Researcher: The target is 5-carboxymethyl-2-hydroxymuconate isomerase, and the binder is a nanobody, numbered sequentially along its chain.

Target sequence: MPHLIVEYASDALTAEQIESLLNVVHTAAAATALFDQSHIRVRAIPVEHYLVGGERKPFLHVRCHIHAGRTPEQKGLLSETVLVAVRDEGLPVAVVTVEVVDMDRSSYAKHSH

Starting nanobody: QVQLQESGGGLVQPGGSLRLSCTASESTSRIFVMGWYRQISGKERELVARIFLPGDYTDYSDSVKGRFTITRDNTKNTVYLQMNSLKRGDTAVYYCNAAIMVRGTLQDIWGQGTQVTVSS

Backbone model:
Amino acid sequence: MPHLIVEYASDALTAEQIESLLNVVHTAAAATALFDQSHIRVRAIPVEHYLVGGERKPFLHVRCHIHAGRTPEQKGLLSETVLVAVRDEGLPVAVVTVEVVDMDRSSYAKHSH
Amino acid sequence: QVQLQESGGGLVQPGGSLRLSCTASESTSRIFVMGWYRQISGKERELVARIFLPGDYTDYSDSVKGRFTITRDNTKNTVYLQMNSLKRGDTAVYYCNAAIMVRGTLQDIWGQGTQVTVSS
């Protein structure tokens, strides 16, 4: 854990840009030193139907699901690091947002082989 | 290519103070972390202090907490390590480190090192 989920305007980005972005998001999360790098999970979800401010403006949003217990400063480090890294890619989107969501530790289950 | 220029080392008596500085060259690559590691003779490099540039979050090794302070001047691409209440055990080569992202991977960049000697 964490899970970093990229939702993006499907018609704004190429597959090549998304593959690069997955690596950028992974690396940004690793750079915070908050996580075991082998536990960082990143994925992207194309969104076909969207509005931003009532208009069809291309967007990109990263939702960072983490175990509860981090301080506000650590969460801010994560969201700002991911935001800056994604913004520096210069993607053709009108807005980039990042949020951090606490997950309940007691209800999270994992199995690894 | 980012390069790091260190300064501020030297000889000081126990209980004294030194201030190290590290300036990153102008670069198109974003720096995510800057900090200081030290190598005590015969030992591996160890973290001393680091600052995460988004948000200025700081992290210190236990051996220097309360004595050392890391700060930055974003207008000069410079970080400073204020080293107070120096002890003989702080004698080491101090290396500036920066972590940058290049093509989706994190790379460590190191300074040349500066000697700090605490001796009477």
């Amino acid at each position: 854990m964490p899970h970093l989920i990229v939702e993006y305007a499907s018609d704004a980005l190429t597959a090549e840009q998304i593959e690069s972005l997955l690596n950028v998001v992974h690396t940004a999360a690793a750079a915070t030193a908050l996580f075991d790098q082998s536990h960082i999970r990143v994925r992207a979800i194309p969104v076909e139907h969207y509005l931003v401010g009532g208009e069809r403006k291309p967007f990109l949003h990263v939702r960072c699901h983490i175990h509860a217990g981090r301080t506000p400063e650590q969460k801010g480090l994560l969201s700002e690091t991911v935001l800056v890294a994604v913004r520096d890619e210069g993607l053709p989107v009108a807005v980039v947002t990042v949020e951090v969501v606490d997950m309940d530790r007691s209800s999270y289950a994992k199995h690894s082989h | 290519q980012v390069q790091l220029q260190e300064s501020g080392g030297g000889l000081v008596q126990p209980g004294g103070s030194l201030r190290l500085s590290c300036t990153a060259s102008e670069s198109t690559s974003r720096i995510f972390v800057m900090g200081w590691y030290r190598q005590i003779s015969g030992k591996e490099r160890e973290l001393v202090a680091r600052i995460f540039l988004p948000g200025d979050y700081t992290d210190y090794s236990d051996s220097v907490k309360g004595r050392f302070t890391i700060t930055r001047d974003n207008t000069k691409n410079t970080v400073y390590l204020q080293m107070n209440s120096l002890k003989r055990g702080d004698t080491a080569v101090y290396y500036c480190n920066a972590a940058i992202m290049v093509r989706g991977t994190l790379q460590d960049i190191w300074g040349q090192g500066t000697q700090v000697t605490v001796s009477s």

Modeller: All structures and outcomes here are computed predictions, and none is confirmed by experiment.

Researcher: The first mutant combines G104H and T105L in the nanobody's CDR3. G104 makes a backbone hydrogen bond to target T27, which T105 only grazes. What happens?

Modeller: The pair is predicted to improve binding and becomes the current lead. H104 keeps the backbone bond, lies against target S20 and V24, and hydrogen-bonds to S20, while L105 still only grazes T27. Nanobody F32 also reaches target A31, and M101 loses target A28. Histidine plausibly fills space that glycine leaves empty, though neither substitution is tested alone.

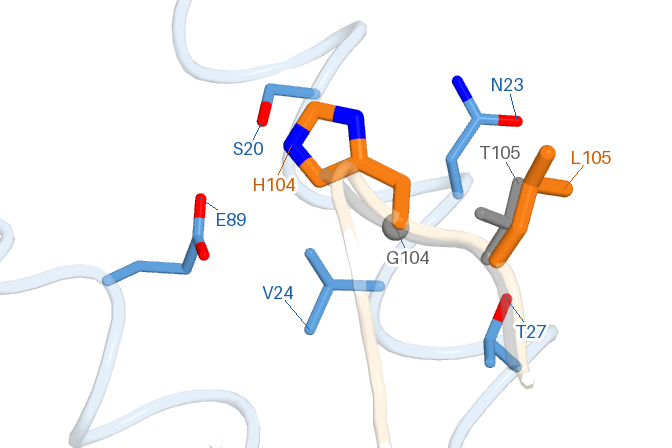
G104H and T105L near target S20, V24 and T27, with old side chains gray, new ones orange and target residues blue. Dashes in these pictures mark polar contacts in a single prediction; the text counts only contacts that most of the models share.

Researcher: In CDR1, R30 rests on target V84 and forms a salt bridge with D88, close to the target's positive R87. What about R30K?

Modeller: It scores far below the current lead, and no reliable binding pose emerges. Lysine keeps the charge, so a positive charge alone seems insufficient here. The contacts don't explain so large a drop.

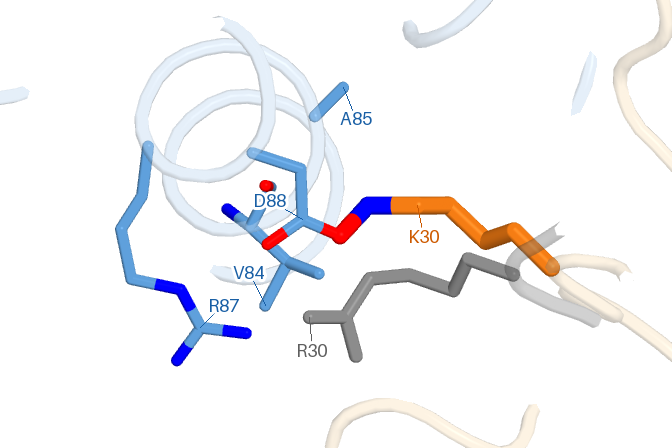
R30K beside target V84, R87 and D88.

Researcher: Next are L105V and L106F in CDR3. L105 brushes target T27, and L106 sits against T27 and A31.

Modeller: This mutant is expected to be a much weaker binder, with no dependable placement on the target. A rigid phenyl ring may fit that helix face less well than leucine, but the valine could also be responsible.

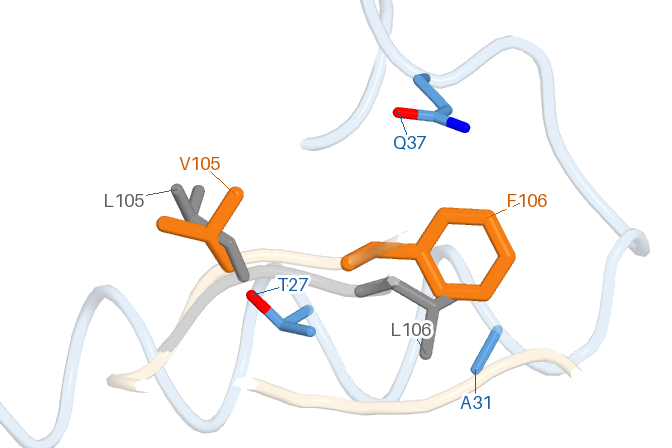
L105V and L106F near target T27, A31 and Q37.

Researcher: F52 in CDR2 lies against target T32, A33 and L77. How does F52N fare?

Modeller: It comes out far behind in the prediction, which cannot settle on a pose. A small polar amide probably cannot cover this largely nonpolar patch as the ring does.

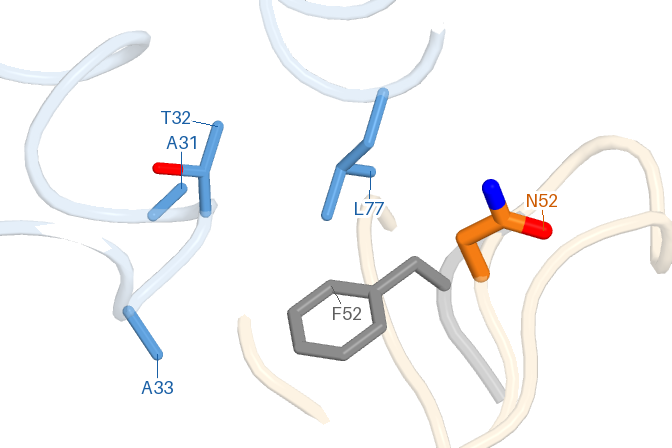
F52N, overlaid on the lead's pose, with target T32, A33 and L77.

Researcher: G55, also in CDR2, has no consistent contact with the target. What does G55K do?

Modeller: It scores above the current lead and replaces it. K55 lies along target G76, L77 and E80, and nanobody M101 picks up contact with target V24. The likely benefit is a side chain covering previously unused helix surface. Its charge may suit E80, but no salt bridge is predicted.

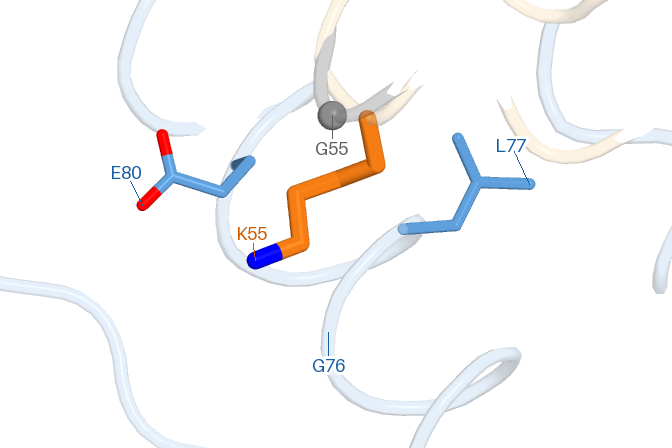
G55K beside target G76, L77 and E80.

Researcher: Suppose the F52 ring, on target T32, A33 and L77, changes to a different ring with F52H.

Modeller: That is predicted to impair binding. H52 still touches T32 and L77 but no longer A33. Nanobody Y57 gains a hydrogen bond to target Q74, while R30 loses its packing against target D88 and H104 loses a hydrogen bond it makes to target E89 in the lead. Histidine costs less than asparagine, suggesting that a ring helps and that a larger, less polar one is preferred.

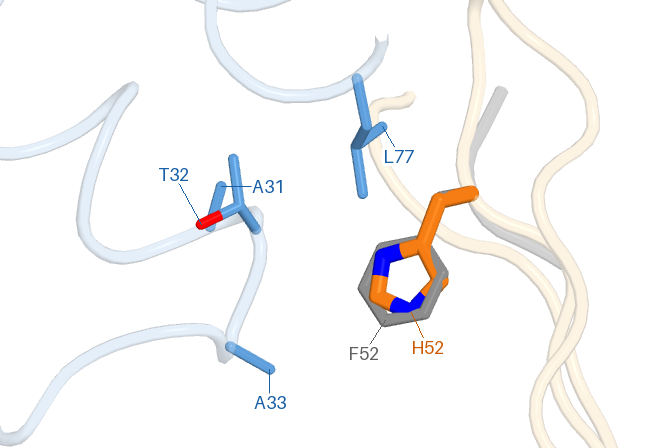
F52H beside target T32, A33 and L77.

Researcher: R50 in CDR2 makes only glancing contact with target A33. What about R50W?

Modeller: The mutant scores far below the current lead and has no convincing pose. So marginal a contact doesn't account for that. Tryptophan might crowd the neighbouring loops, or arginine might help support them.

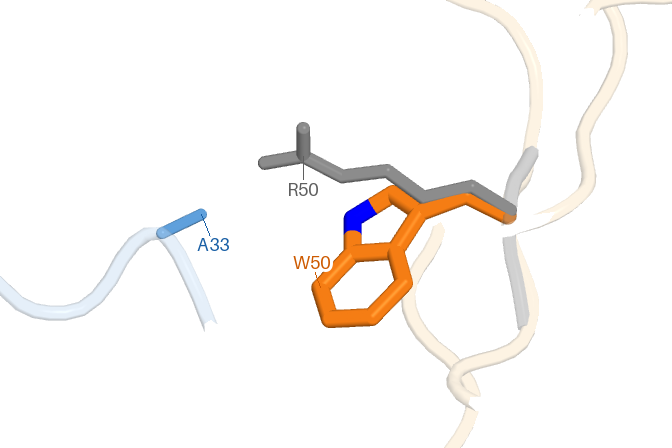
R50W, overlaid on the lead's pose, near target A33.

Researcher: Y57 in CDR2 rests on target E73, Q74 and L77. How does Y57D compare?

Modeller: It is expected to be a far weaker binder, and its position on the target is uncertain. Aspartate removes the broad aromatic surface and would bring a negative charge near E73. Either could hurt.

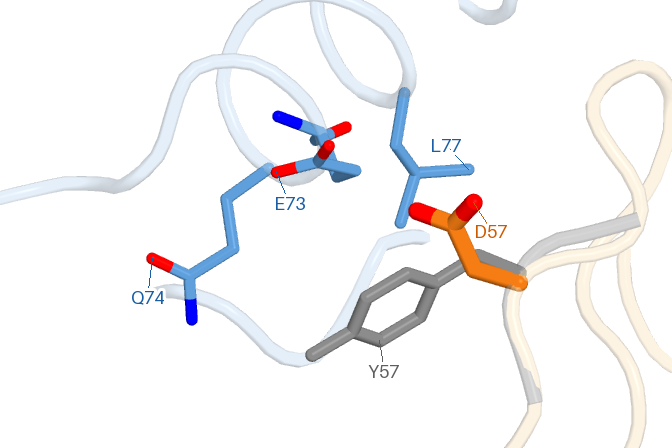
Y57D beside target E73, Q74 and L77.

Researcher: Now R30S with V33I, both in CDR1. R30 touches target V84 and pairs with D88, near R87, while V33 just brushes target A31.

Modeller: Together they come out far behind, with no trustworthy pose predicted. Serine may be too short to cover V84, or the larger isoleucine may disturb the loop. This mutant cannot separate the two effects.

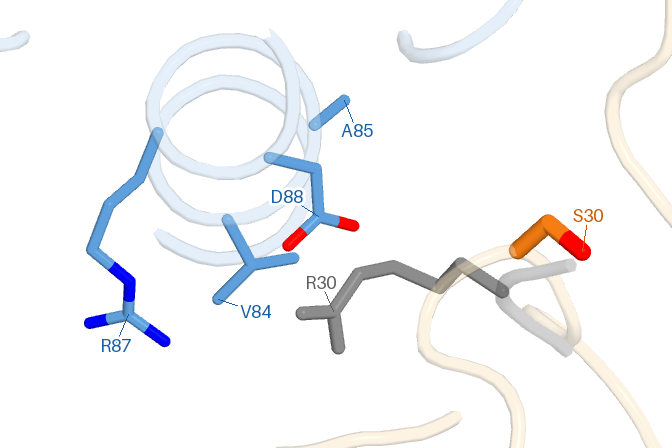
R30S, overlaid on the lead's pose, with target V84, R87 and D88.

Researcher: What about F52T with Y57T? F52 covers target T32, A33 and L77, and Y57 covers E73, Q74 and L77.

Modeller: The pair is predicted to impair binding severely, leaving no well-defined complex. Both rings meet target L77, and two short threonines would probably leave much of it uncovered.

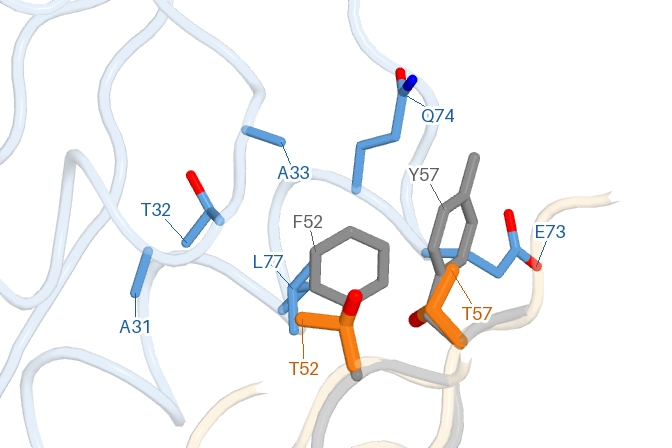
F52T and Y57T, overlaid on the lead's pose, with target T32, E73, Q74 and L77.

Researcher: And Y57K alone, replacing the ring on target E73, Q74 and L77 with a positive side chain?

Modeller: It scores far below the current lead, again without a reliable pose. Lysine could in principle pair with E73, yet both charges fare badly here. That points to the loss of tyrosine's flat packing surface as the shared cause.

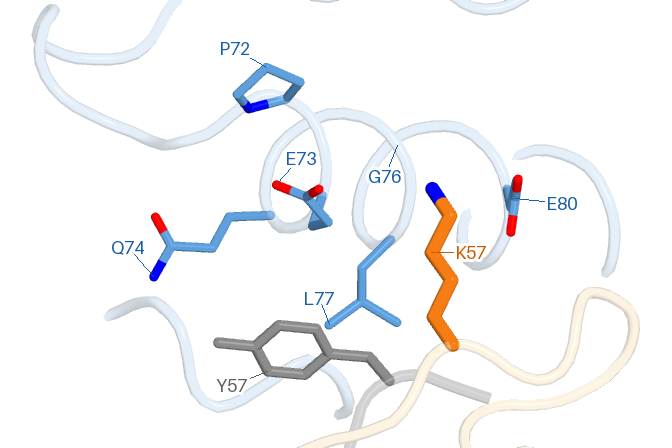
Y57K beside target E73, Q74, L77 and E80.

Researcher: The next mutant has P54G in CDR2 and M101N in CDR3. P54 sits on target E80 and T81, and M101 on V24 and T27.

Modeller: It comes out far behind, and the prediction finds no secure placement. Glycine removes a side chain and may loosen its loop, while asparagine puts a shorter, polar group where methionine meets nonpolar V24. Either or both could be the cause.

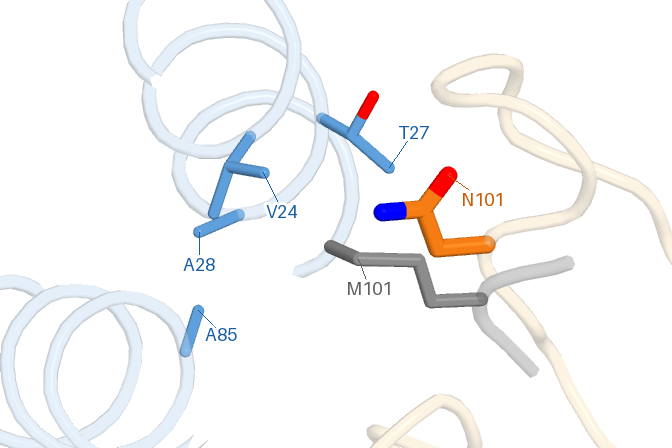
M101N near target V24, T27, A28 and A85.

Researcher: How about R50F with K55R? R50 grazes target A33, and K55 runs along G76, L77 and E80.

Modeller: This is expected to be a much weaker binder, with no credible pose. It echoes R50W, so an aromatic ring at position 50 is a reasonable suspect, though arginine at 55 may contribute.

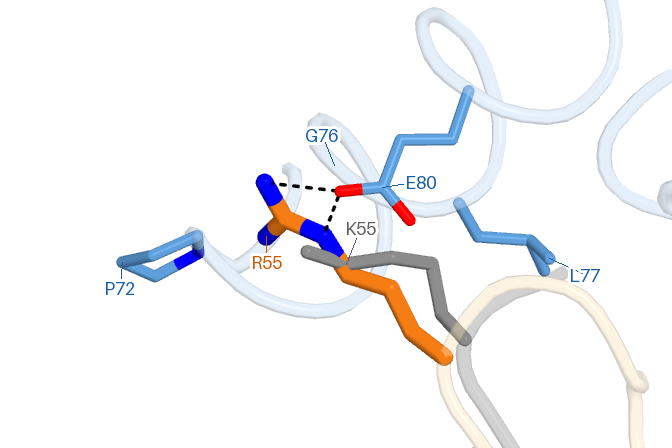
K55R beside target G76, L77 and E80.

Researcher: R30L puts a nonpolar residue in place of the arginine that contacts target V84 and D88, near R87. It cannot form the salt bridge. What is the result?

Modeller: It is predicted to improve binding and becomes the current lead. L30 nestles against target V84 and A85. Nanobody F32 adds contacts with target T27 and A28, and L106 adds target A30. The salt bridge is evidently dispensable in the model. Leucine probably suits this nonpolar patch better than lysine or serine would, and it removes a positive charge from beside R87.

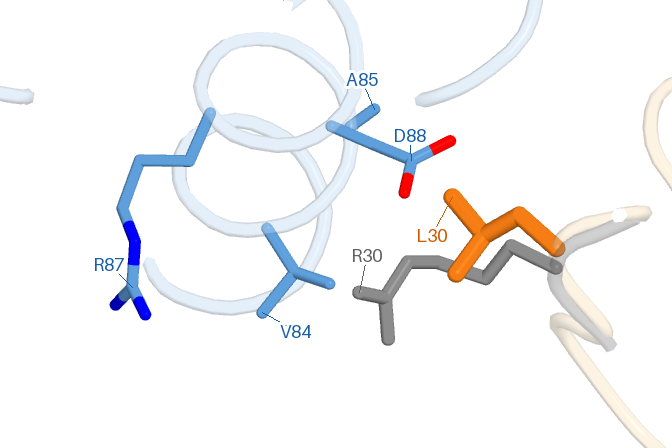
R30L beside target V84, A85, R87 and D88.

Researcher: Then R50V with P54Y, where R50 skims target A33 and P54 rests on E80 and T81?

Modeller: The mutant scores below the current lead. V50 has no lasting target contact, and Y54 lies against V84 instead of E80 and T81. Nanobody K55 gains target L77, while F52 loses A33. Tyrosine may be too large for proline's spot, but losing R50 could also explain the decline.

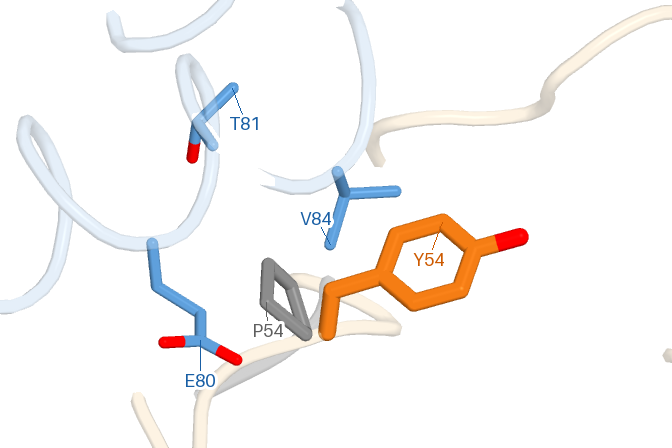
P54Y near target E80, T81 and V84.

Researcher: What about P54A with K55N? In the current lead, P54 touches target E80 and T81, and K55 touches G76 and E80.

Modeller: This pair comes out ahead in the prediction and is carried forward. A54 keeps both of proline's contacts, N55 lies against L77 and E80, and nanobody F52 loses target A33. Compact side chains seem to fit this helix well, and position 55 apparently needs no positive charge. The contacts don't clearly explain the gain, and neither substitution can be credited alone.

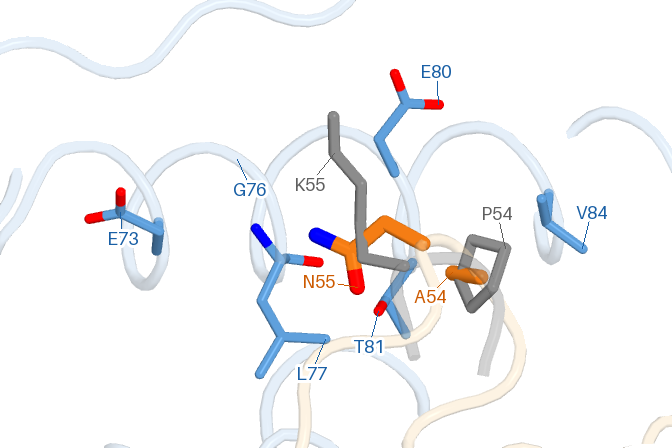
P54A and K55N beside target L77, E80 and T81.

Researcher: Which design is best overall?

Modeller: That last mutant, which carries R30L, P54A, K55N (following G55K), G104H and T105L relative to the starting design. It scores far above the start, and its interface is predicted with confidence.

Final nanobody: QVQLQESGGGLVQPGGSLRLSCTASESTSLIFVMGWYRQISGKERELVARIFLANDYTDYSDSVKGRFTITRDNTKNTVYLQMNSLKRGDTAVYYCNAAIMVRHLLQDIWGQGTQVTVSS

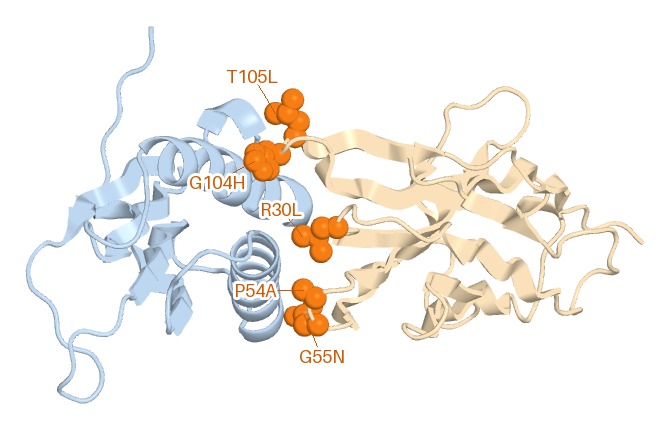
The final complex, with the target pale blue, the nanobody pale orange and the side chains that differ from the start as orange spheres.

Researcher: What does this target want from a binder?

Modeller: The predictions favor close, mostly nonpolar packing across its helices. In CDR2, they favor aromatic F52 and Y57 around target L77, with F52 also covering T32 and Y57 covering E73 and Q74. Beside them, a compact residue at 54 fits target E80 and T81, and a side chain such as asparagine or lysine at 55 reaches L77 and E80.

In CDR1, leucine at 30 suits target V84 and A85. F32, which is never varied, spans target T27, A28, A31, T81 and A85. In CDR3, the favored design has nonpolar M101 on target V24 and T27, and L106 on T27, A30 and A31. H104 covers target S20 and V24, hydrogen-bonds to E89 and keeps its backbone bond to T27.

The predictions argue against smaller polar or charged replacements for the rings at 52 and 57, lysine at 30 and tryptophan at 50. R50 is best kept, since every mutant that changes it falls behind. Serine at 30, glycine or tyrosine at 54, asparagine at 101 and phenylalanine at 106 also warrant caution, though each appears only alongside another substitution.